# Redesigning a nanobody against peptidase M23B

The target, peptidase M23B from the Parcubacteria group: MRKIGPFLTAISPHSHKGPFRWAIDFLVPDGTIVLAAENGKVIELKENSNKWGASPKFRDLLNFVTVQHKDGEYSQYCHLSKLSVSNAGLRIGSLVKKGQTIATVGKTGWTDRDHLHFIVFRGDADPKNSFGFKSLRVKFE

The starting nanobody: QVQLVESGGGLVQPGRSLRLSCAASGYISSVDAMAWYRQAPGKQRELVASIISEIITNYADSVKGRFTISRDNGKNTVYLQMNSLKPEDTAVYYCNVNGDDYWGQGTQVTVSS

A model of the two together, with the target as the first chain:
Amino acid sequence: MRKIGPFLTAISPHSHKGPFRWAIDFLVPDGTIVLAAENGKVIELKENSNKWGASPKFRDLLNFVTVQHKDGEYSQYCHLSKLSVSNAGLRIGSLVKKGQTIATVGKTGWTDRDHLHFIVFRGDADPKNSFGFKSLRVKFE
Amino acid sequence: QVQLVESGGGLVQPGRSLRLSCAASGYISSVDAMAWYRQAPGKQRELVASIISEIITNYADSVKGRFTISRDNGKNTVYLQMNSLKPEDTAVYYCNVNGDDYWGQGTQVTVSS
């Protein structure tokens, strides 16, 4: 596990629900370096937005990167600065190592504060678990 | 608040195919999860397939290899391609976003010999 440091964290009742209940908001300044939580492959990114707002209409203006890990797990890093994944030398298909710089924090999408929204999830086909994916509880030092 | 409209259901013979569509309105992003559920008479609603973004998919065991979920993030539309349909696939099919309590009318799929 990559140490993330002594960051303040928060839970958002509006977005940390159902399959996303174990998402973590790290309350860190814009410009904070984002490191890959585990070895993996970049499978998706959106990084061209520089727009944000405290309204749902900004929801699809979010920059993010998704990393695929072994054993069917994924990590996702949201509210990234414009082009920060490309500036770290990465694109879809890139392999990353635990602790490697992958982006920087920036206000994009539906947000009203400096933070990194982080989630680890995997597939879950149990009909009682409802949504086909579940977030994983993650421990940090 | 998201509104959901399912379409594409119908009556088909076993072994045939159908393609379902769900148009979602409102503010949806590519990191939101979308899913298809189904409910047969007298049974609980069950997950059929789900997708995050365009590429991260999950399927119920009973439909793996026969059904394909896909999504067009530019149009907020999710699809379910149902191949090799069986009578046990008969149900009302619903789409959903993030497991919210908002459900549409659904679309009926009937597979009969």
């Amino acid at each position: 596990m990559r140490k993330i440091g002594p960051f303040l964290t928060a839970i958002s009742p509006h977005s940390h629900k159902g399959p996303f209940r174990w998402a973590i908001d790290f309350l860190v300044p814009d410009g904070t370096i984002v490191l890959a939580a585990e070895n993996g492959k970049v499978i998706e990114l959106k990084e061209n937005s520089n727009k944000w707002g405290a309204s749902p209409k900004f929801r699809d203006l979010l920059n993010f990167v998704t990393v695929q890990h072994k054993d069917g797990e994924y990590s996702q890093y949201c509210h990234l600065s414009k082009l920060s994944v490309s500036n770290a030398g990465l694109r879809i298909g890139s392999l990353v190592k635990k602790g490697q710089t992958i982006a920087t924090v920036g206000k994009t999408g539906w947000t009203d504060r400096d933070h990194l929204h982080f989630i680890v999830f995997r597939g879950d086909a149990d009909p009682k678990n409802s949504f086909g994916f579940k977030s994983l509880r993650v421990k940090f030092e | 608040q998201v509104q959901l409209v399912e379409s594409g259901g119908g009556l088909v013979q076993p072994g045939r195919s159908l393609r379902l569509s769900c148009a979602a309105s409102g503010y949806i992003s590519s990191v939101d999860a979308m899913a298809w559920y189904r409910q047969a008479p007298g049974k609980q609603r069950e997950l059929v397939a789900s997708i995050i973004s365009e590429i991260i998919t999950n399927y119920a065991d009973s439909v793996k290899g026969r059904f394909t979920i896909s999504r067009d993030n530019g149009k907020n539309t999710v699809y379910l391609q149902m191949n090799s349909l069986k009578p046990e696939d008969t149900a009302v099919y619903y789409c959903n976003v993030n497991g919210d309590d908002y459900w549409g009318q659904g679309t009926q799929v009937t597979v009969s010999s």

The site offers two kinds of surface. The target's F20, F121, F131 and F133 form an aromatic patch, flanked by I43 and Y74, while its E44, K46, R59 and D60 supply charges. The nanobody's CDR1 loop lies near the target's R59 and F64, CDR2 reaches from E44 to F133, and CDR3 touches F20.

Residues are numbered sequentially along each chain, without an antibody numbering scheme, and every replacement is in the binder. Nothing here is measured: structures and binding outcomes alike are computational predictions.

Mutant 1. S29D+S53Y replaces two serines: S29 rests against the target's R59, and S53 hydrogen-bonds to its E44. The pair is expected to weaken the complex greatly, so the starting design remains the running best. No reliable binding pose emerges. Tyrosine may be too bulky for position 53, but its effect cannot be separated from that of S29D.

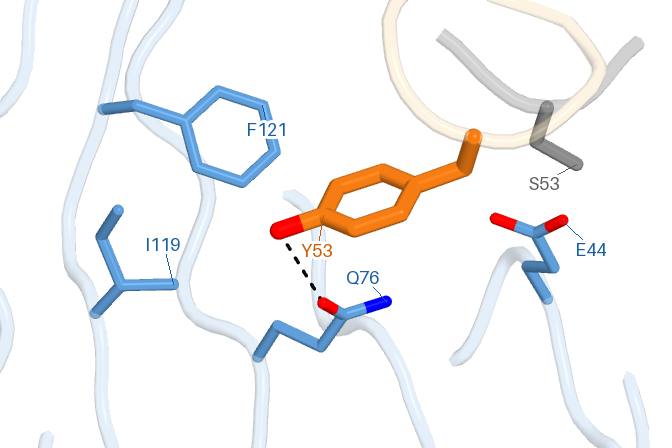
S53Y near the target's E44, Q76 and F121, with the old side chain gray, the new one orange and target residues blue. Throughout, dashed lines are the polar contacts of just the one model drawn; the text follows the consensus of the predictions, so the two can differ.

Mutant 2. I51L+I52L+S53Y alters a stretch of CDR2 where I51 grazes the target's F133, I52 sits against F121 and F133, and S53 bonds to E44. With these replacements, the predicted hold on the target loosens sharply, and the binder's placement is uncertain. Both mutants so far share S53Y, which makes it a suspect, although leucine's different branching could also disturb the fit.

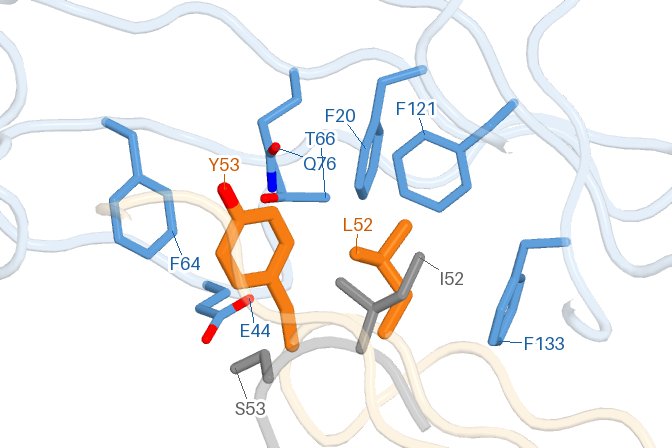
S53Y and I52L laid onto the earlier design's pose, near the target's E44, F121 and F133.

Mutant 3. Y27M+I28L+T57D removes a ring that lies on the target's P56, K57 and R59; I28 only brushes R59 and D60, and T57 brushes F133. Upon these changes, the complex is predicted to form about as readily, and they are not kept. M27 settles against the target's D60, L28 and D57 stay peripheral, and binder N58 loses its packing against G132. The ring at 27 appears dispensable in this combination.

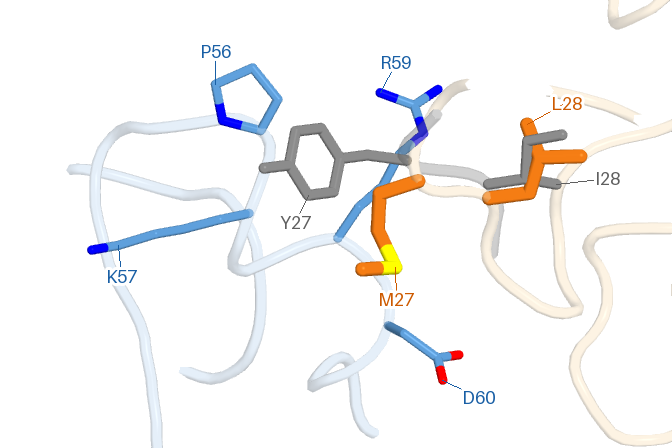
Y27M and I28L beside the target's P56, K57, R59 and D60.

Mutant 4. S30D+I52Y changes a serine at the fringe of the target's D60 and F64, and the isoleucine against its F121 and F133. If both are engineered into this binder, the target is expected to find it a looser partner. Without a dependable pose, either the added charge or the larger ring could be responsible.

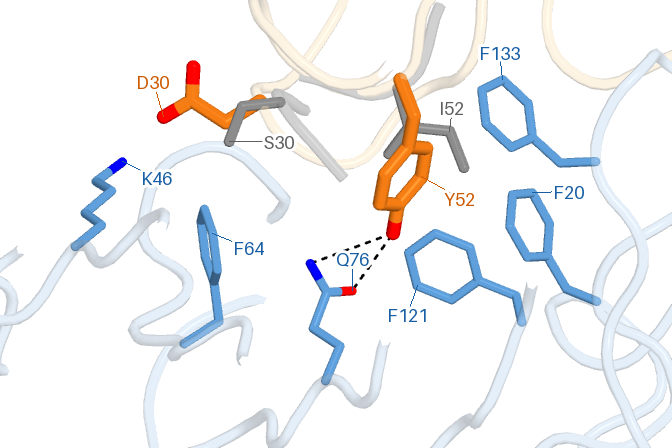
I52Y and S30D with the target's K46, F64, F121 and F133.

Mutant 5. I52Y alone puts a ring in place of the isoleucine that meets the target's F121 and F133. It is expected to weaken the complex, so the previous loss does not require S30D. The new contacts are unresolved, but tyrosine seems to fit poorly among these binder neighbors, even though it faces an aromatic surface.

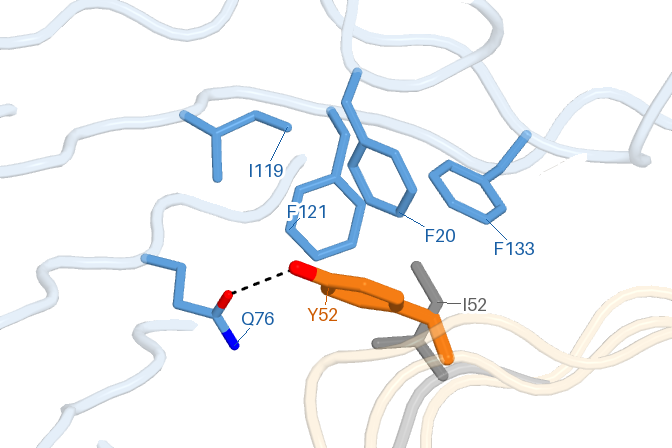
I52Y among the target's F20, Q76, I119, F121 and F133.

Mutant 6. Y27D+S30Y+Y59V changes the ring on the target's P56, K57 and R59, the serine near its D60 and F64, and a tyrosine with no lasting target contact. With this trio, the modelled hold loosens. No pose is firm enough to show why, though an aspartate near the target's acidic D60 and extra bulk at binder position 30 are both possible costs.

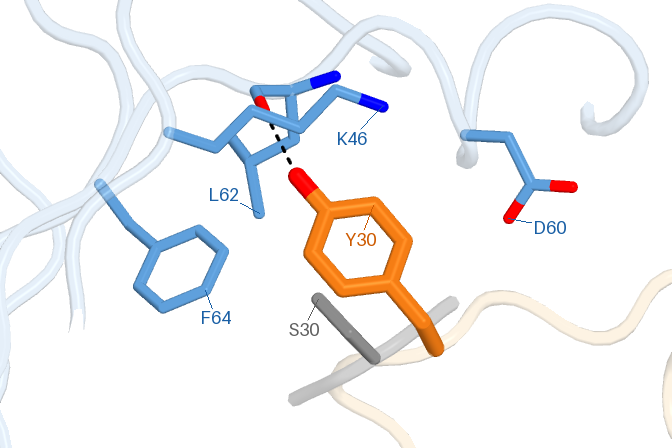
S30Y near the target's K46, D60, L62 and F64.

Mutant 7. S30N+S50E+T57S alters two lightly engaged residues along with S50, which hydrogen-bonds to the backbone of the target's F131 and touches F133. Upon these replacements, the complex is predicted to form less readily, and its geometry is unclear. One plausible cause is S50E, which puts a long, charged side chain where a small hydroxyl tucks against the target.

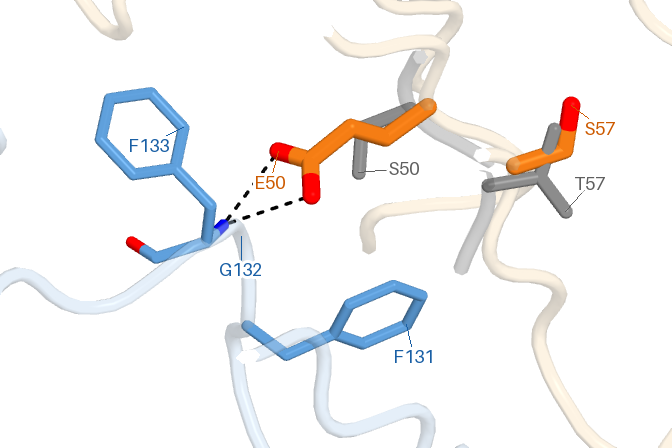
S50E and T57S beside the target's F131, G132 and F133.

Mutant 8. E54Y replaces a CDR2 glutamate that just reaches the target's E44. If it is built in, the target is predicted to find the binder a tighter partner, and this becomes the running best. Y54 and I55 form backbone hydrogen bonds to the target's E44, S30 forms one to D60, and S50 gains packing against F131, while V31 leaves Q76. Removing a negative charge beside E44 probably lets the loop settle closer, which may matter more than the ring itself.

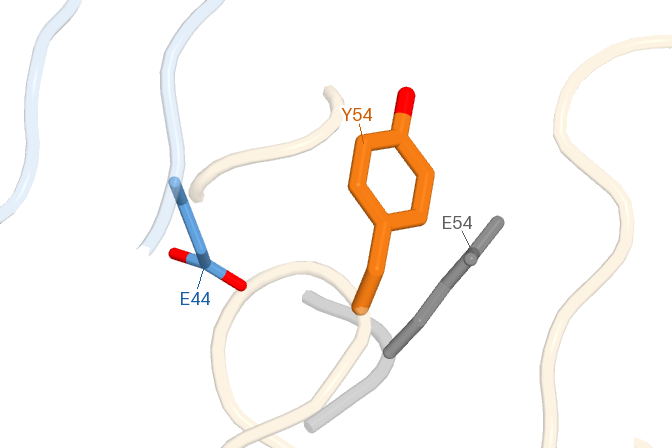
E54Y next to the target's E44.

Mutant 9. S29G+N58G+N98D touches all three loops of the E54Y design: S29 meets the target's R59, N58 meets G132 and F133, and N98 meets F20. The set is expected to weaken the complex severely, and it yields no trustworthy pose. The glycines may cost packing and loop rigidity, while aspartate would place a charge against a nonpolar ring.

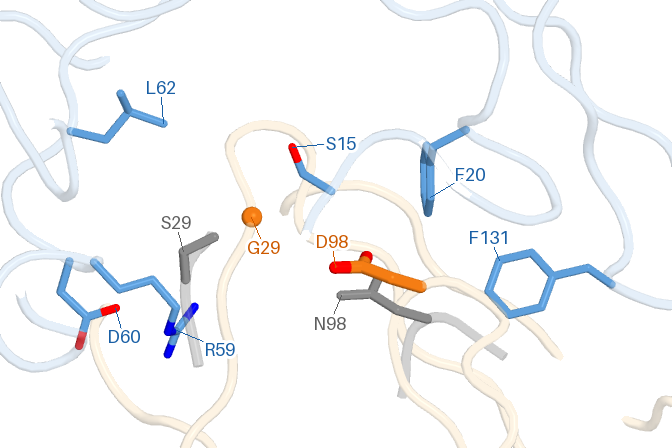
N98D and S29G with the target's F20, R59, D60 and F131.

Mutant 10. D32N+S53G+I55K changes the binder's salt-bridge partner for the target's R59, a serine now bonded to E44 and Q76, and an isoleucine lying on I43 and E44. With these replacements, the computed hold loosens greatly. The new arrangement is uncertain, but losing a charge, a hydroxyl and a compact nonpolar side chain together could explain the drop.

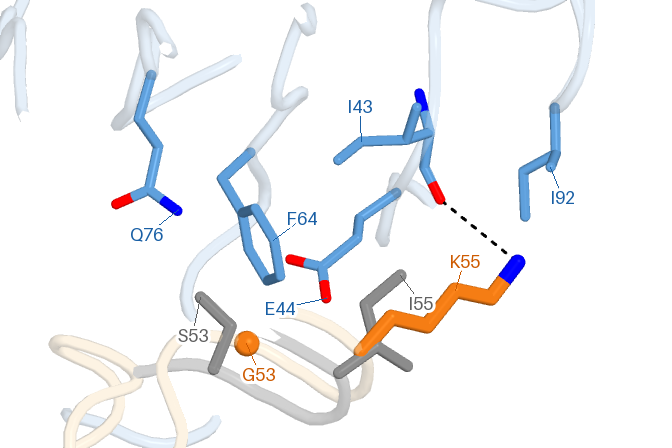
I55K and S53G near the target's I43, E44, F64 and Q76.

Mutant 11. N98L swaps the CDR3 asparagine on the target's F20 for a nonpolar residue of similar size. Upon this change, the complex is predicted to form less readily. There is no settled pose to inspect, but the result suggests that hydrophobicity alone is not enough here, and that shape or a polar group also matters.

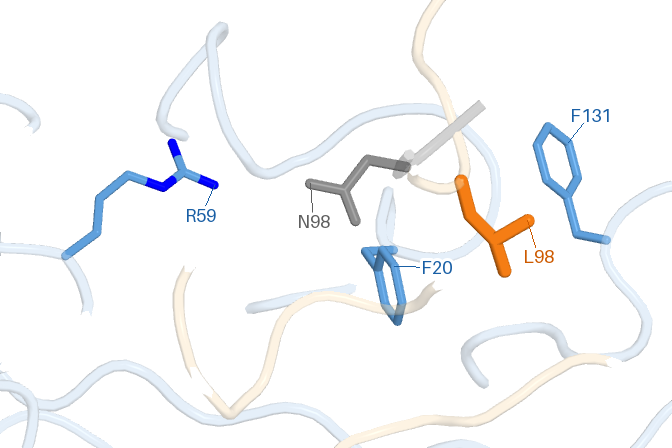
N98L beside the target's F20, R59 and F131.

Mutant 12. I52Y is now made alongside the retained Y54, with the old isoleucine still against the target's F121 and F133. If it is introduced here, the target is expected to find the binder a looser partner. The contacts cannot be assigned with confidence, and the change at 54 apparently does not help the binder accommodate this ring.

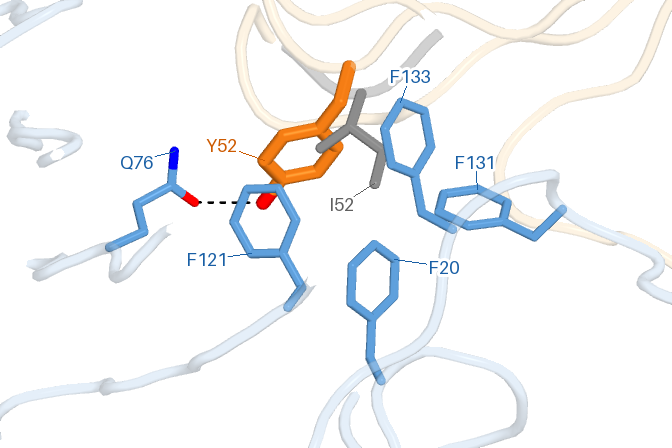
I52Y with the target's F20, Q76, F121, F131 and F133.

Mutant 13. S30G+V31D+M34F reworks CDR1, where S30 has a backbone hydrogen bond to the target's D60 and touches F64, V31 lies on L62 and F64, and M34 skims F131. With these changes, the predicted hold loosens. G30 loses the bond and most of its contact with F64, D31 keeps only L62, and F34 stays marginal. Binder S29 gains a bond to the backbone of R59 and S53 reaches F64, but these probably cannot repay the lost packing and a charge beside nonpolar residues.

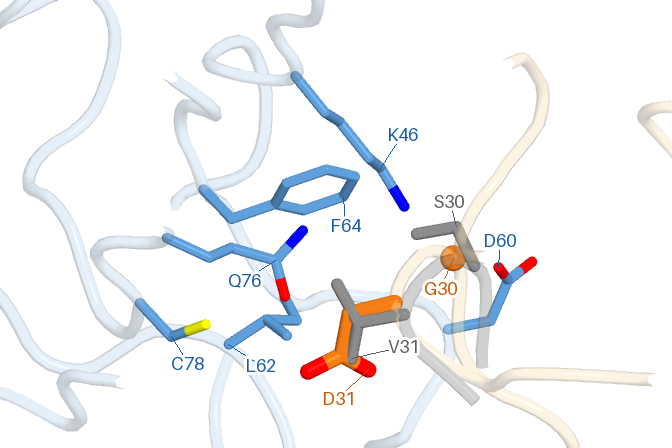
V31D and S30G near the target's D60, L62 and F64.

Mutant 14. S29R+I52Y replaces the serine on the target's R59 and the isoleucine on its F121 and F133. The pair is expected to weaken the complex greatly, with no well-defined pose. The loss exceeds that of I52Y alone, which would fit repulsion between the new arginine and the target's R59.

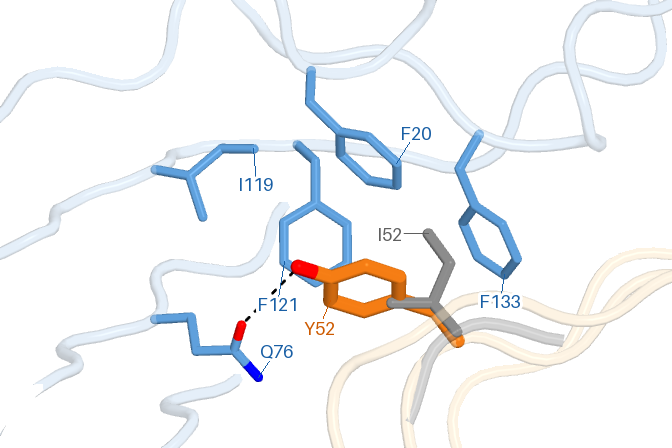
I52Y surrounded by the target's F20, Q76, I119, F121 and F133.

Mutant 15. S30D+I55V+N98Y changes the binder's contacts with the target's D60 and F64, with I43 and E44, and with F20, respectively. Upon these replacements, the complex is predicted to form more readily, and all three join E54Y in the running best. D30 forms a salt bridge with the target's K46 and stays on F64, V55 keeps its packing but loses the backbone bond, and Y98 spreads over G18, P19 and F131. Binder I52 gains contact with F131 as N96 loses it, and D32 gives up its bridge to R59. The new charge pair and the broad ring are both plausible contributors, but neither is isolated.

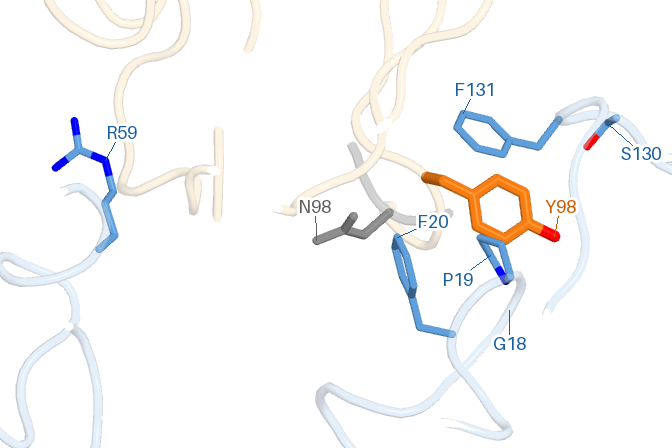
N98Y with the target's G18, P19, F20 and F131.

Mutant 16. I52Y goes into this updated design, where isoleucine touches the target's F20, F121, F131 and F133. If it is added, the target is predicted to find the binder a looser partner. Y52 hydrogen-bonds to the target's Q76 but leaves F131. Binder N96 regains F131, and N58 and Y98 bond to the target's backbone at D124 and K17. These contacts do not readily explain the loss, and they show that extra hydrogen bonds need not improve a design.

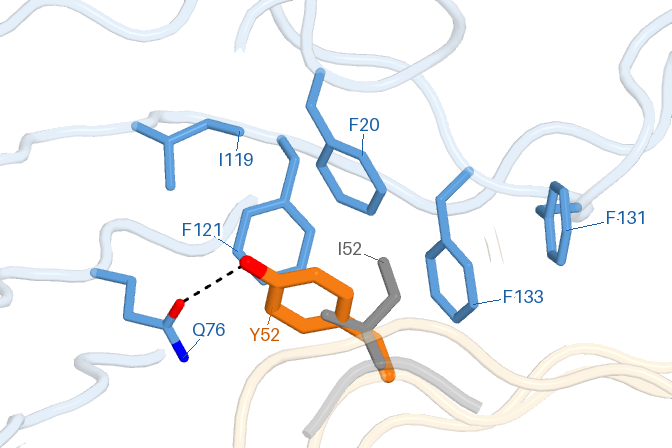
I52Y amid the target's F20, Q76, F121, F131 and F133.

Mutant 17. A33I+I52Y enlarges both the alanine on the target's F20 and F131 and the isoleucine sharing that aromatic patch. With this pair, the predicted hold tightens, giving a new running best. I33 spans the target's P19, F20, F131 and F133, while Y52 lies on F20, F121 and F133. Binder Y37 packs against F131 as L47 and S50 cease to, I56 reaches T66, and V55 regains a backbone bond to E44 as S53 loses its own bond there. Only A33I separates this mutant from the previous one, so isoleucine probably fills space that alanine leaves open. Whether Y52 adds anything is unknown, since A33I is never tried alone.

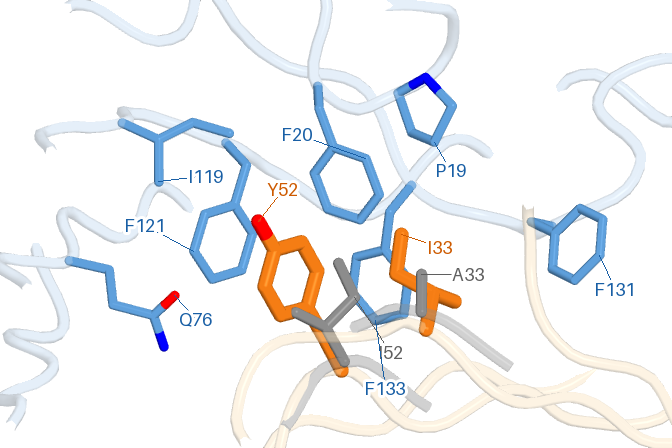
I52Y and A33I with the target's P19, F20, F121, F131 and F133.

The overall best carries S30D+A33I+I52Y+E54Y+I55V+N98Y. It is predicted to bind far better than the starting nanobody, with moderate confidence in the modelled interface.

Its sequence: QVQLVESGGGLVQPGRSLRLSCAASGYISDVDIMAWYRQAPGKQRELVASIYSYVITNYADSVKGRFTISRDNGKNTVYLQMNSLKPEDTAVYYCNVYGDDYWGQGTQVTVSS

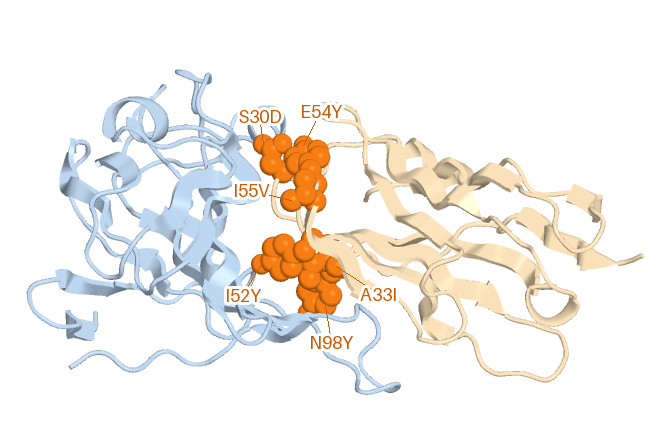
The whole final complex, with the target pale blue, the binder pale orange and side chains that differ from the start as orange spheres.

## What this target wants from a binder

The predictions favor broad, well-fitted coverage of the aromatic patch. In the binder, that means a branched nonpolar residue at 33, tyrosine at 98 reaching across the target's K17 to F20 and onto F131, and isoleucine at 56 against I43, Y74, F121 and F133. Position 52 needs a side chain that packs on those rings, but its size depends on its neighbors: with A33, isoleucine is favored, and tyrosine appears in an improved design only alongside I33.

Around that patch, the favored design matches the target's charges, with aspartate at binder position 30 facing K46 and a neutral residue at 54 beside E44. It keeps compact nonpolar residues at 31 and 55, and small hydrogen-bonding ones at 50, 53 and 58, although the evidence for these comes from combined replacements.

The predictions disfavor glutamate at 54, arginine at 29 near the target's R59, and leucine at 98. More tentatively, they argue against acids at 31, 50 or 98, a bulky ring at 53, and glycines in place of side chains that already touch the target.